The target is a bacterial GFA family protein.

Target sequence: MAAGRCLCGGVRYEIAGELAQPIACHCSQCARTSGNFAAMAACKSEDLRLSAAETLRWYQSSENAQRGFCSRCGGNLFWKTVPGVETYVTVGTLDRPTGLRLSEHIYVGSKSDFYDLTDGLPQKHEW

Starting minibinder sequence: QSAMNYMFYLARRFLRDKKLPSAAERAEIRRGLEENPDKYSEDERAVLYEVLAAMETGEPAVFEEAIQGPAFKEIKRKKYGHLYQ

Structure prediction before any mutation:
């Protein structure tokens, strides 16, 4: 169904199920890993299949969570808890058109100072 | 070791879909807490059991209040700290 990849194609994936509408995370880790913030959509981890993973690396970003990225191009693709049943994909890595709409902003309490949120979507201080 | 992460998932799912945890899902939380008593601090266990009790009422508003409360958010902050900072 949905498919995506990093910039160079060293990581490619398919999602054999539903994707939730994306959330935008403005936390400091998302800022540092994604450049500004991360728009991410949840799927069941069992529905995510990697069709290419040669450059995929995982960084343990907190006690409970890992971030998946491409070691070749730096593309930021995944966030998940370990253990866990959900994986979030960075929606900018999806093939277009996605058919998805941003639904809310989270961690706005740590949002960077260089942009404003003006889209009228719900804003949560935390998650 | 997964009871806390599973509770975080059930909370996210509820906020997204308004789907309360099922009896089986609540039992999985309880089993994880009971089988791994030393895995969590006393404060963490107290909060997790409080949220579990809220789930068991079957009332969405009670569950929502518990997962949006400062105690549950604090344990999330400690475990997801980098997401906040």
């Amino acid at each position: 169904m949905a498919a995506g990849r990093c910039l160079c194609g060293g990581v490619r994936y398919e999602i054999a199920g539903e994707l939730a509408q994306p959330i935008a995370c403005h936390c400091s880790q998302c800022a540092r890993t994604s450049g500004n913030f991360a728009a991410m959509a949840a799927c069941k981890s069992e529905d995510l299949r990697l069709s290419a993973a040669e450059t995929l690396r995982w960084y343990q970003s907190s006690e409970n969570a890992q971030r998946g990225f491409c070691s070749r191009c730096g593309g930021n693709l995944f966030w998940k808890t370990v253990p866990g049943v959900e994986t979030y994909v960075t929606v900018g890595t999806l093939d277009r058109p996605t058919g998805l709409r941003l639904s809310e902003h989270i961690y706005v309490g740590s949002k960077s100072d260089f942009y404003d949120l003006t889209d009228g979507l719900p804003q949560k201080h935390e998650w | 070791q997964s009871a806390m992460n599973y509770m975080f998932y059930l909370a996210r799912r509820f906020l997204r879909d308004k789907k309360l945890p099922s009896a089986a899902e609540r039992a999985e939380i309880r089993r994880g807490l009971e089988e791994n008593p030393d895995k969590y601090s006393e404060d963490e266990r107290a909060v997790l059991y409080e949220v579990l009790a809220a789930m068991e009422t079957g009332e969405p508003a009670v569950f929502e209040e518990a997962i949006q409360g400062p105690a549950f958010k604090e344990i999330k902050r400690k475990k997801y700290g980098h997401l906040y900072q």

All structures here are computed, so every effect on binding is a prediction rather than a measurement.

## Trial 1: R12 and L83

Binder R12, in helix 1, forms a salt bridge with target E86, hydrogen-bonds to Y88 and rests against Y88 and W127. In the binder's tail loop, L83 touches target C27 and Y107. Any binding penalty from R12→E with L83→I?

Yes, a large predicted penalty, with no reliable placement on the target. Glutamate may repel target E86, but either change could be responsible.

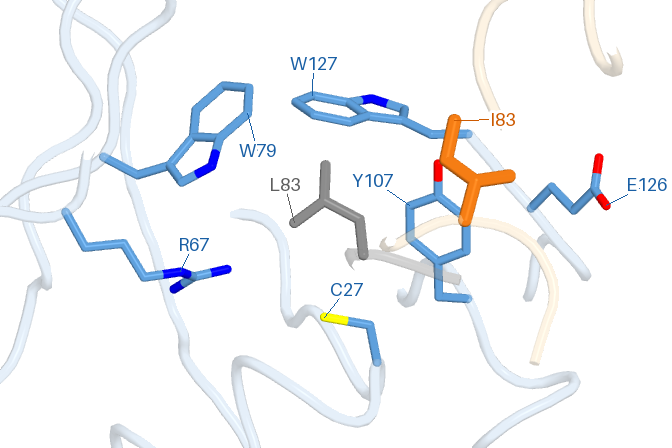
L83→I overlaid on the earlier pose, with the old side chain gray, the new one orange, and target residues including C27 and Y107 blue. Throughout, dashed lines are the polar contacts of just the one model drawn; the text goes by what most predictions agree on, which may be fewer bonds.

## Trial 2: N5

Binder N5, in helix 1, hydrogen-bonds to target N64 and the backbone of V82 and P83. Which way does N5→D shift affinity?

Downward; affinity likely drops sharply, and no convincing complex emerges. Aspartate keeps the shape but adds charge and cannot donate hydrogen bonds, which this site probably requires.

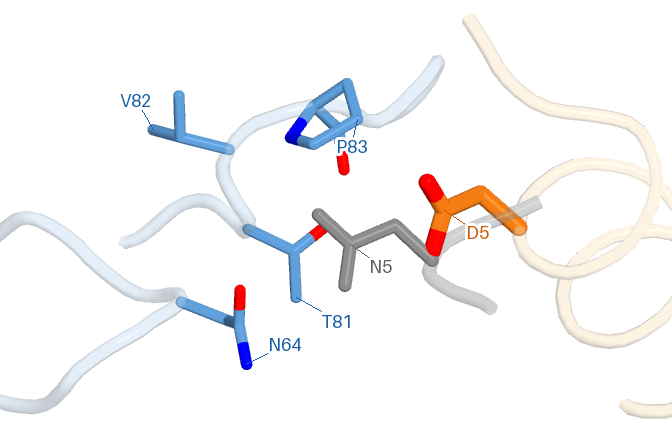
N5→D beside target N64, T81, V82 and P83.

## Trial 3: R12 and Y84

Binder R12 meets target E86, Y88 and W127, while the binder's tail residue Y84 has no lasting partner. Is the variant with R12→S and Y84→F predicted to bind better?

No, it is predicted far worse, and its position is uncertain. Serine is probably too short for arginine's contacts, though losing the tyrosine hydroxyl may also matter.

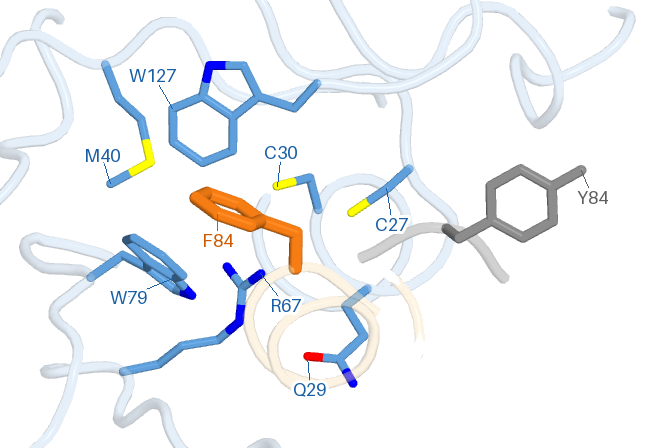
Y84→F overlaid on the earlier pose, near target C27, Q29 and W79.

## Trial 4: L15 and H82

Binder L15, in helix 1, grazes target K124. The binder's tail residue H82 brushes target C27, S28, Q29, R67 and W79. Do L15→P and H82→A cost any binding?

No; they bring a predicted bonus, and both enter the baseline. Binder P15 still grazes target K124, and A82 brushes target S28 and Q29. Binder N5, F8 and R16 gain contacts with target T81, W127 and Y88 respectively, while binder Y80 and L83 lose target W79 and Y107. A smaller residue at 82 may let the binder settle differently, but this trial cannot separate the changes.

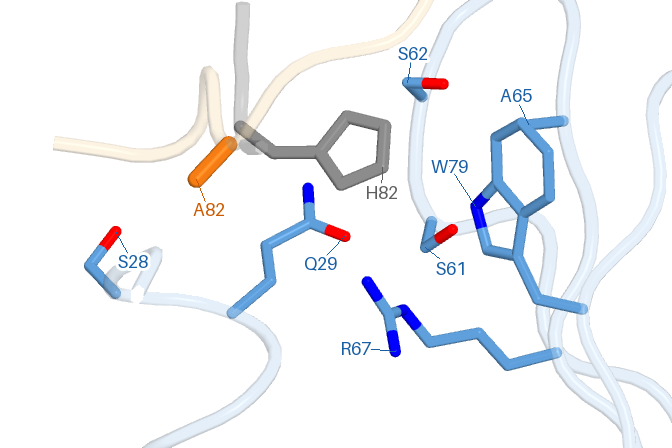
H82→A with target S28, Q29, R67 and W79.

## Trial 5: R77 and Y84

Binder R77, in helix 5, forms a salt bridge with target E126, and binder Y84 now skims target Y59, S61 and S62. Where does affinity go with R77→K and Y84→F?

Down, likely a long way, leaving no dependable bound arrangement. Lysine keeps the charge but has less reach, which may weaken the bridge; the tail change could equally be the cause.

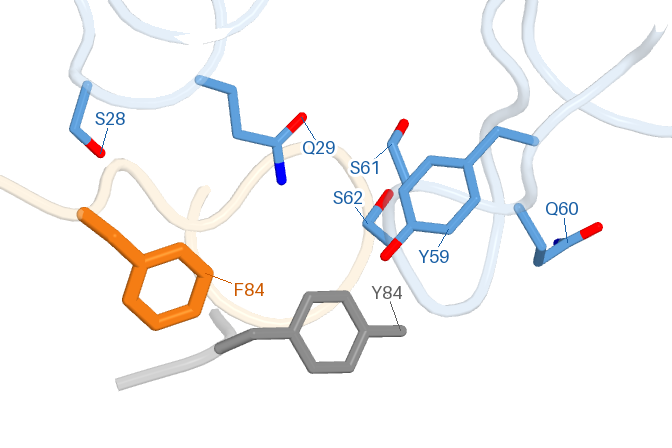
Y84→F overlaid on the earlier pose, near target Y59, S61 and S62.

## Trial 6: F14 and L83

Binder F14, in helix 1, makes no consistent contact, and L83 in the tail only grazes target Q29. Do F14→Y and L83→G give a better predicted binder?

Yes, predicted better, and both are carried forward. Binder Y14 stays off the target, while G83 lightly touches target Y107. These contacts do not explain the gain, although glycine may let the tail bend more favorably.

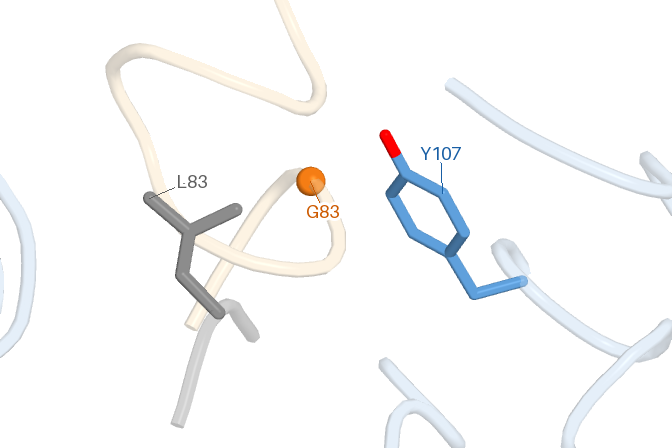
L83→G near target Y107, with the old binder overlaid on the new pose.

## Trial 7: Y84 and Q85

At the binder's tail end, Y84 lies against target Y107, and Q85 brushes target S28 and Q29. Is there a penalty for Y84→S with Q85→W?

Yes, a heavy one is predicted. Binder S84 contacts target C27, Q29 and Y107, while W85 nestles among target residues including I23, M40, W79, Y88 and W127. Binder Y80 gains target W79, but F8 loses target W127. The tryptophan may compete with helix 1 for that surface, so extra contacts need not help.

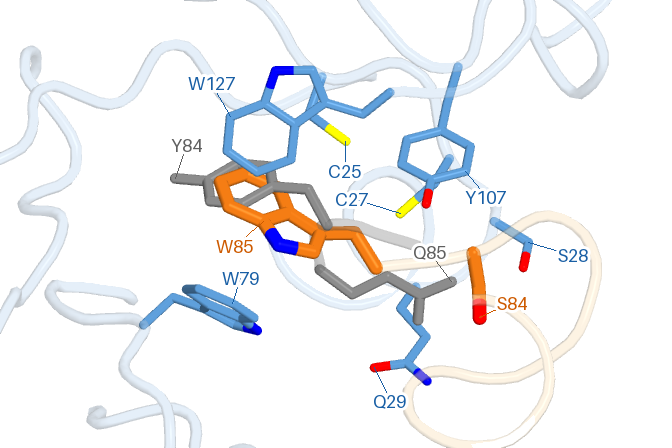
Q85→W and Y84→S among target C27, Q29, W79, Y107 and W127.

## Trial 8: K79

Binder K79, in helix 5, forms a salt bridge with target E63, and its backbone hydrogen-bonds to target S62 and N64. In which direction does K79→H move affinity?

Downward; affinity likely falls. Histidine bonds to target N64 but gives up E63 and S62. Binder N5 also loses its bond to target N64, and F8 leaves target W127. A shorter, mostly neutral side chain probably serves the nearby glutamate poorly.

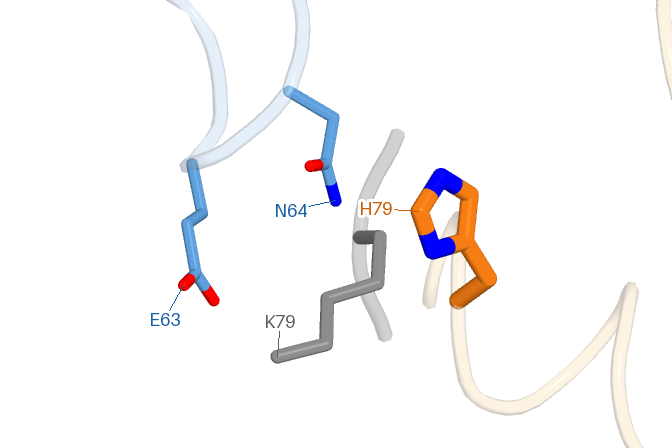
K79→H beside target E63 and N64.

## Trial 9: S2 and A82

S2, in the binder's opening loop, rests on target P83, and binder A82 skims target C27, Q29 and Y107. Is the variant with S2→G and A82→F expected to bind better?

No, it is predicted comparable, so the baseline stays. Binder F82 sits against target C27, W79, Y107 and W127. Binder G2 eases away from target P83 as binder Q1 takes over. The changes may each be neutral or may cancel out.

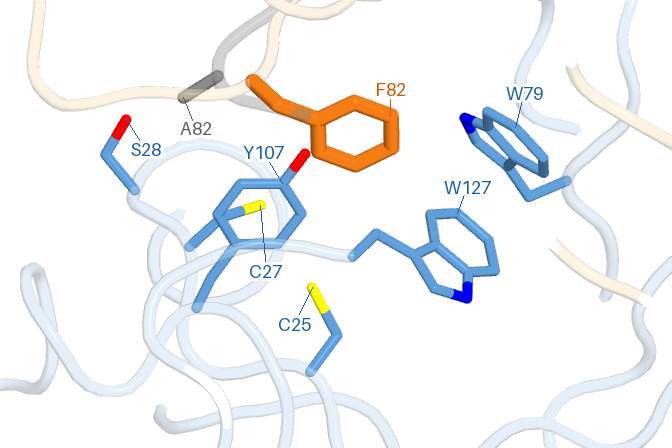
A82→F among target C27, W79, Y107 and W127.

## Trial 10: R12

Binder R12 still bridges to target E86 and contacts Y88 and W127. Any binding penalty from R12→Q?

None is predicted, and no bonus either, so arginine stays. Glutamine keeps only target W127, while binder F8 gains target W79 and T81, and binder Y80 hydrogen-bonds to target N64. The salt bridge appears dispensable, perhaps because these contacts compensate.

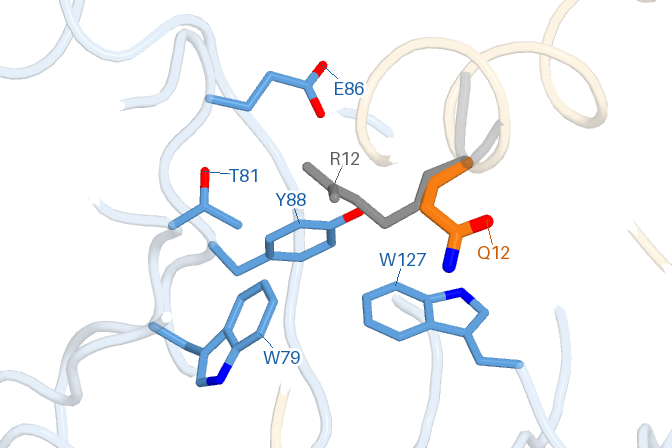
R12→Q with target E86, Y88 and W127.

## Trial 11: N5 and Y84

Binder N5 bonds to target N64, V82 and P83 and touches T81; binder Y84 leans on target Y107. Which way do N5→D and Y84→F push affinity?

Steeply downward, by prediction, with no trustworthy placement. N5→D alone does similar damage in trial 2, so losing the amide is probably explanation enough.

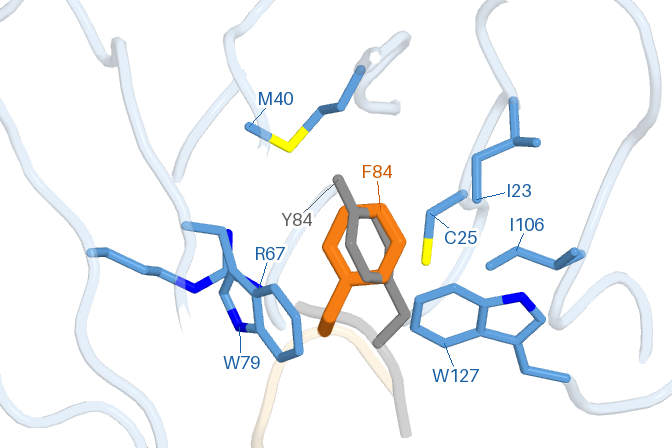
Y84→F with target I23, M40, W79 and W127.

## Trial 12: R12 and Y84

Binder R12 engages target E86, Y88 and W127, and binder Y84 meets target Y107. Does pairing R12→K with Y84→F make a better predicted binder?

No, a far worse one, with no clear binding position. Lysine keeps the charge, and even neutral glutamine is tolerated here, so suspicion falls on Y84→F, though the pairing cannot prove it.

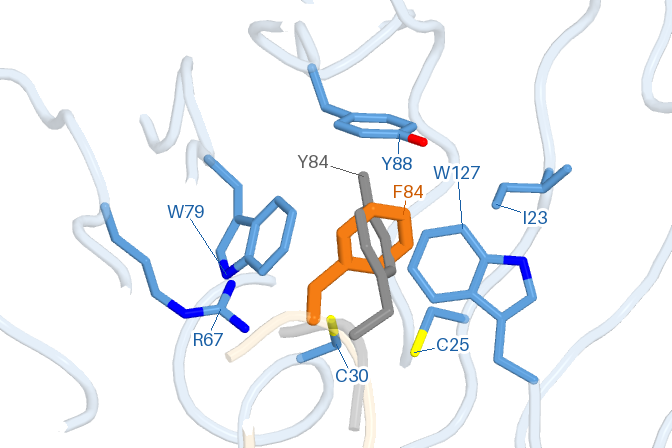
Y84→F with target C25, W79, Y88 and W127.

## Trial 13: N5 and Q85

Binder N5 hydrogen-bonds to target N64, V82 and P83, while binder Q85 grazes target S28 and Q29. Does binding suffer with N5→F and Q85→E?

Yes, the predicted penalty is large, and the complex cannot be modeled reliably. A bulky ring without hydrogen-bonding groups probably cannot replace asparagine, although the added tail charge may contribute.

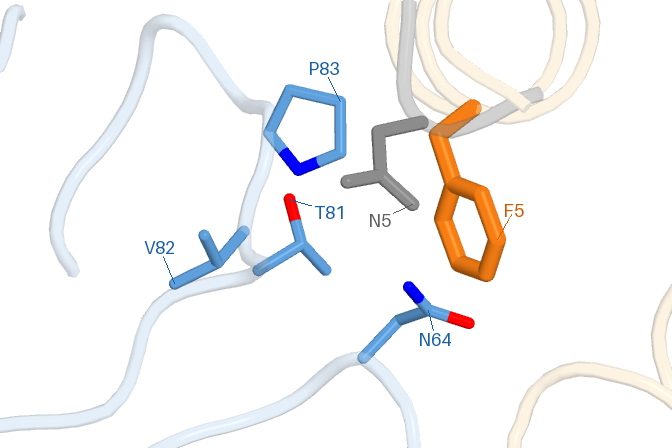
N5→F beside target N64, T81, V82 and P83.

## Trial 14: K79 and Y84

Binder K79 holds target S62, E63 and N64, and binder Y84 rests on target Y107. How does affinity shift with K79→R and Y84→F?

It likely drops. Arginine keeps only the bridge to target E63. Binder F84 moves into a largely hydrophobic patch including target I23, M40, W79, Y88 and W127. Meanwhile, binder N5 loses its bond to target N64, and binder F8 and R12 lose packing against target W127 and Y88 respectively. The relocated tail may unsettle helix 1, but arginine could share the blame.

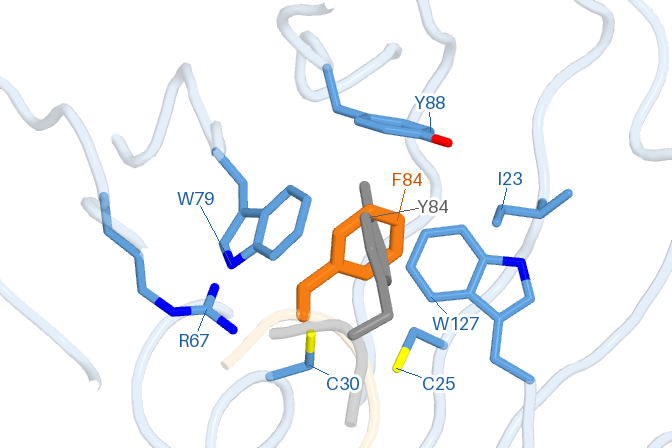
Y84→F among target I23, R67, W79, Y88 and W127.

## Trial 15: P15

Binder P15, in helix 1, makes only glancing contact with target K124. Is the P15→L variant predicted to be the better binder?

Yes, predicted better, and the restored leucine joins the baseline. It brushes target K124 and W127. Binder Y80 gains a hydrogen bond to target N64, while R16 loses target A20 and Y88. Leucine probably supports the helix better than proline, which lacks a backbone hydrogen-bond donor. This hints that H82→A drives the gain in trial 4, although the background differs.

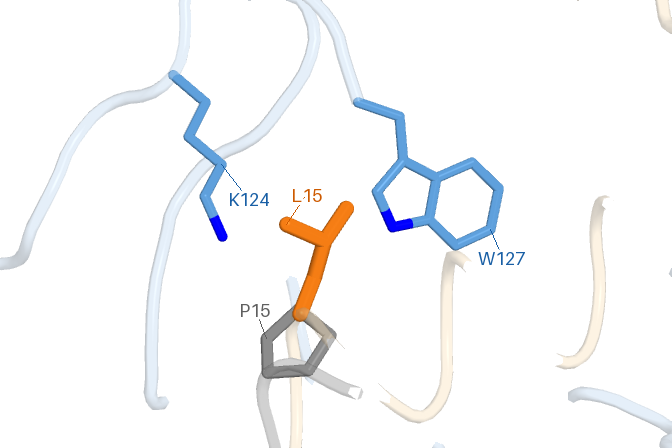
P15→L near target K124 and W127.

## Trial 16: R12 and Y80

Binder R12 contacts target E86, Y88 and W127. Binder Y80, in helix 5, hydrogen-bonds to target S62 and N64 and touches T81. Any penalty from R12→M with Y80→L?

Neither penalty nor bonus is predicted, and the baseline stands. Methionine keeps target W127; leucine retains the backbone bond to target S62 and meets W79. Binder N5, Y6 and A82 gain packing against target N64, V85 and C27 respectively, while F8 loses target W127. New packing may offset the lost polar contacts.

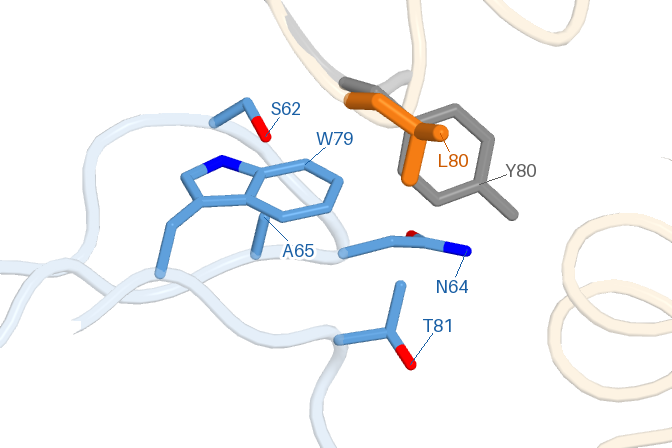
Y80→L with target S62, N64, W79 and T81.

## What the target favors

The best design comes from trial 15. It carries F14→Y, H82→A and L83→G, and is predicted to bind far better than the start, with a confidently modeled interface.

Final sequence: QSAMNYMFYLARRYLRDKKLPSAAERAEIRRGLEENPDKYSEDERAVLYEVLAAMETGEPAVFEEAIQGPAFKEIKRKKYGAGYQ

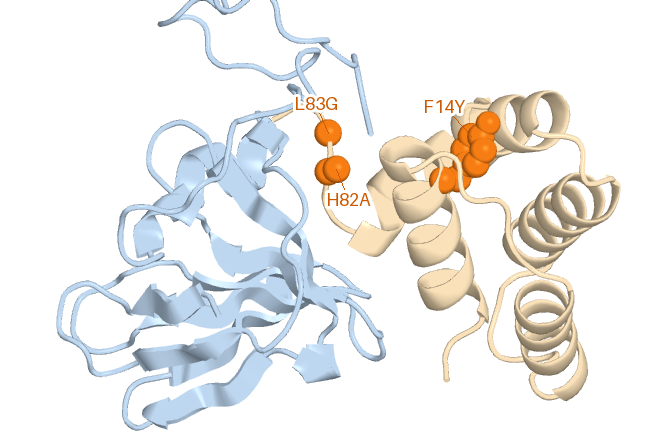
The final complex, with the target pale blue, the binder pale orange and side chains that differ from the start as orange spheres.

The predictions favor an interface carried by binder helices 1 and 5. In helix 1, position 5 calls for asparagine, whose small neutral amide bonds to target N64 and the backbone of V82 and P83. The binder's aromatic F8 and Y9 cover target W127, V85 and E86, and its R16 pairs with target E86, though these positions are never varied. Binder position 12 accepts arginine, glutamine or, alongside Y80→L, methionine, all of which reach target W127. Position 15 prefers leucine to proline.

In helix 5, the predictions favor lysine at 79, facing target E63 and N64, while position 80 appears to accept tyrosine or leucine. The tail does well with small residues at 82 and 83, though phenylalanine at 82 is tolerated alongside S2→G.

The predictions argue against an acid or a large ring at binder position 5, histidine at 79, and bulky tail-end residues that push into the patch around target M40 and Y88. They also favor keeping binder Y84: every variant replacing it fares worse, although it is never changed alone.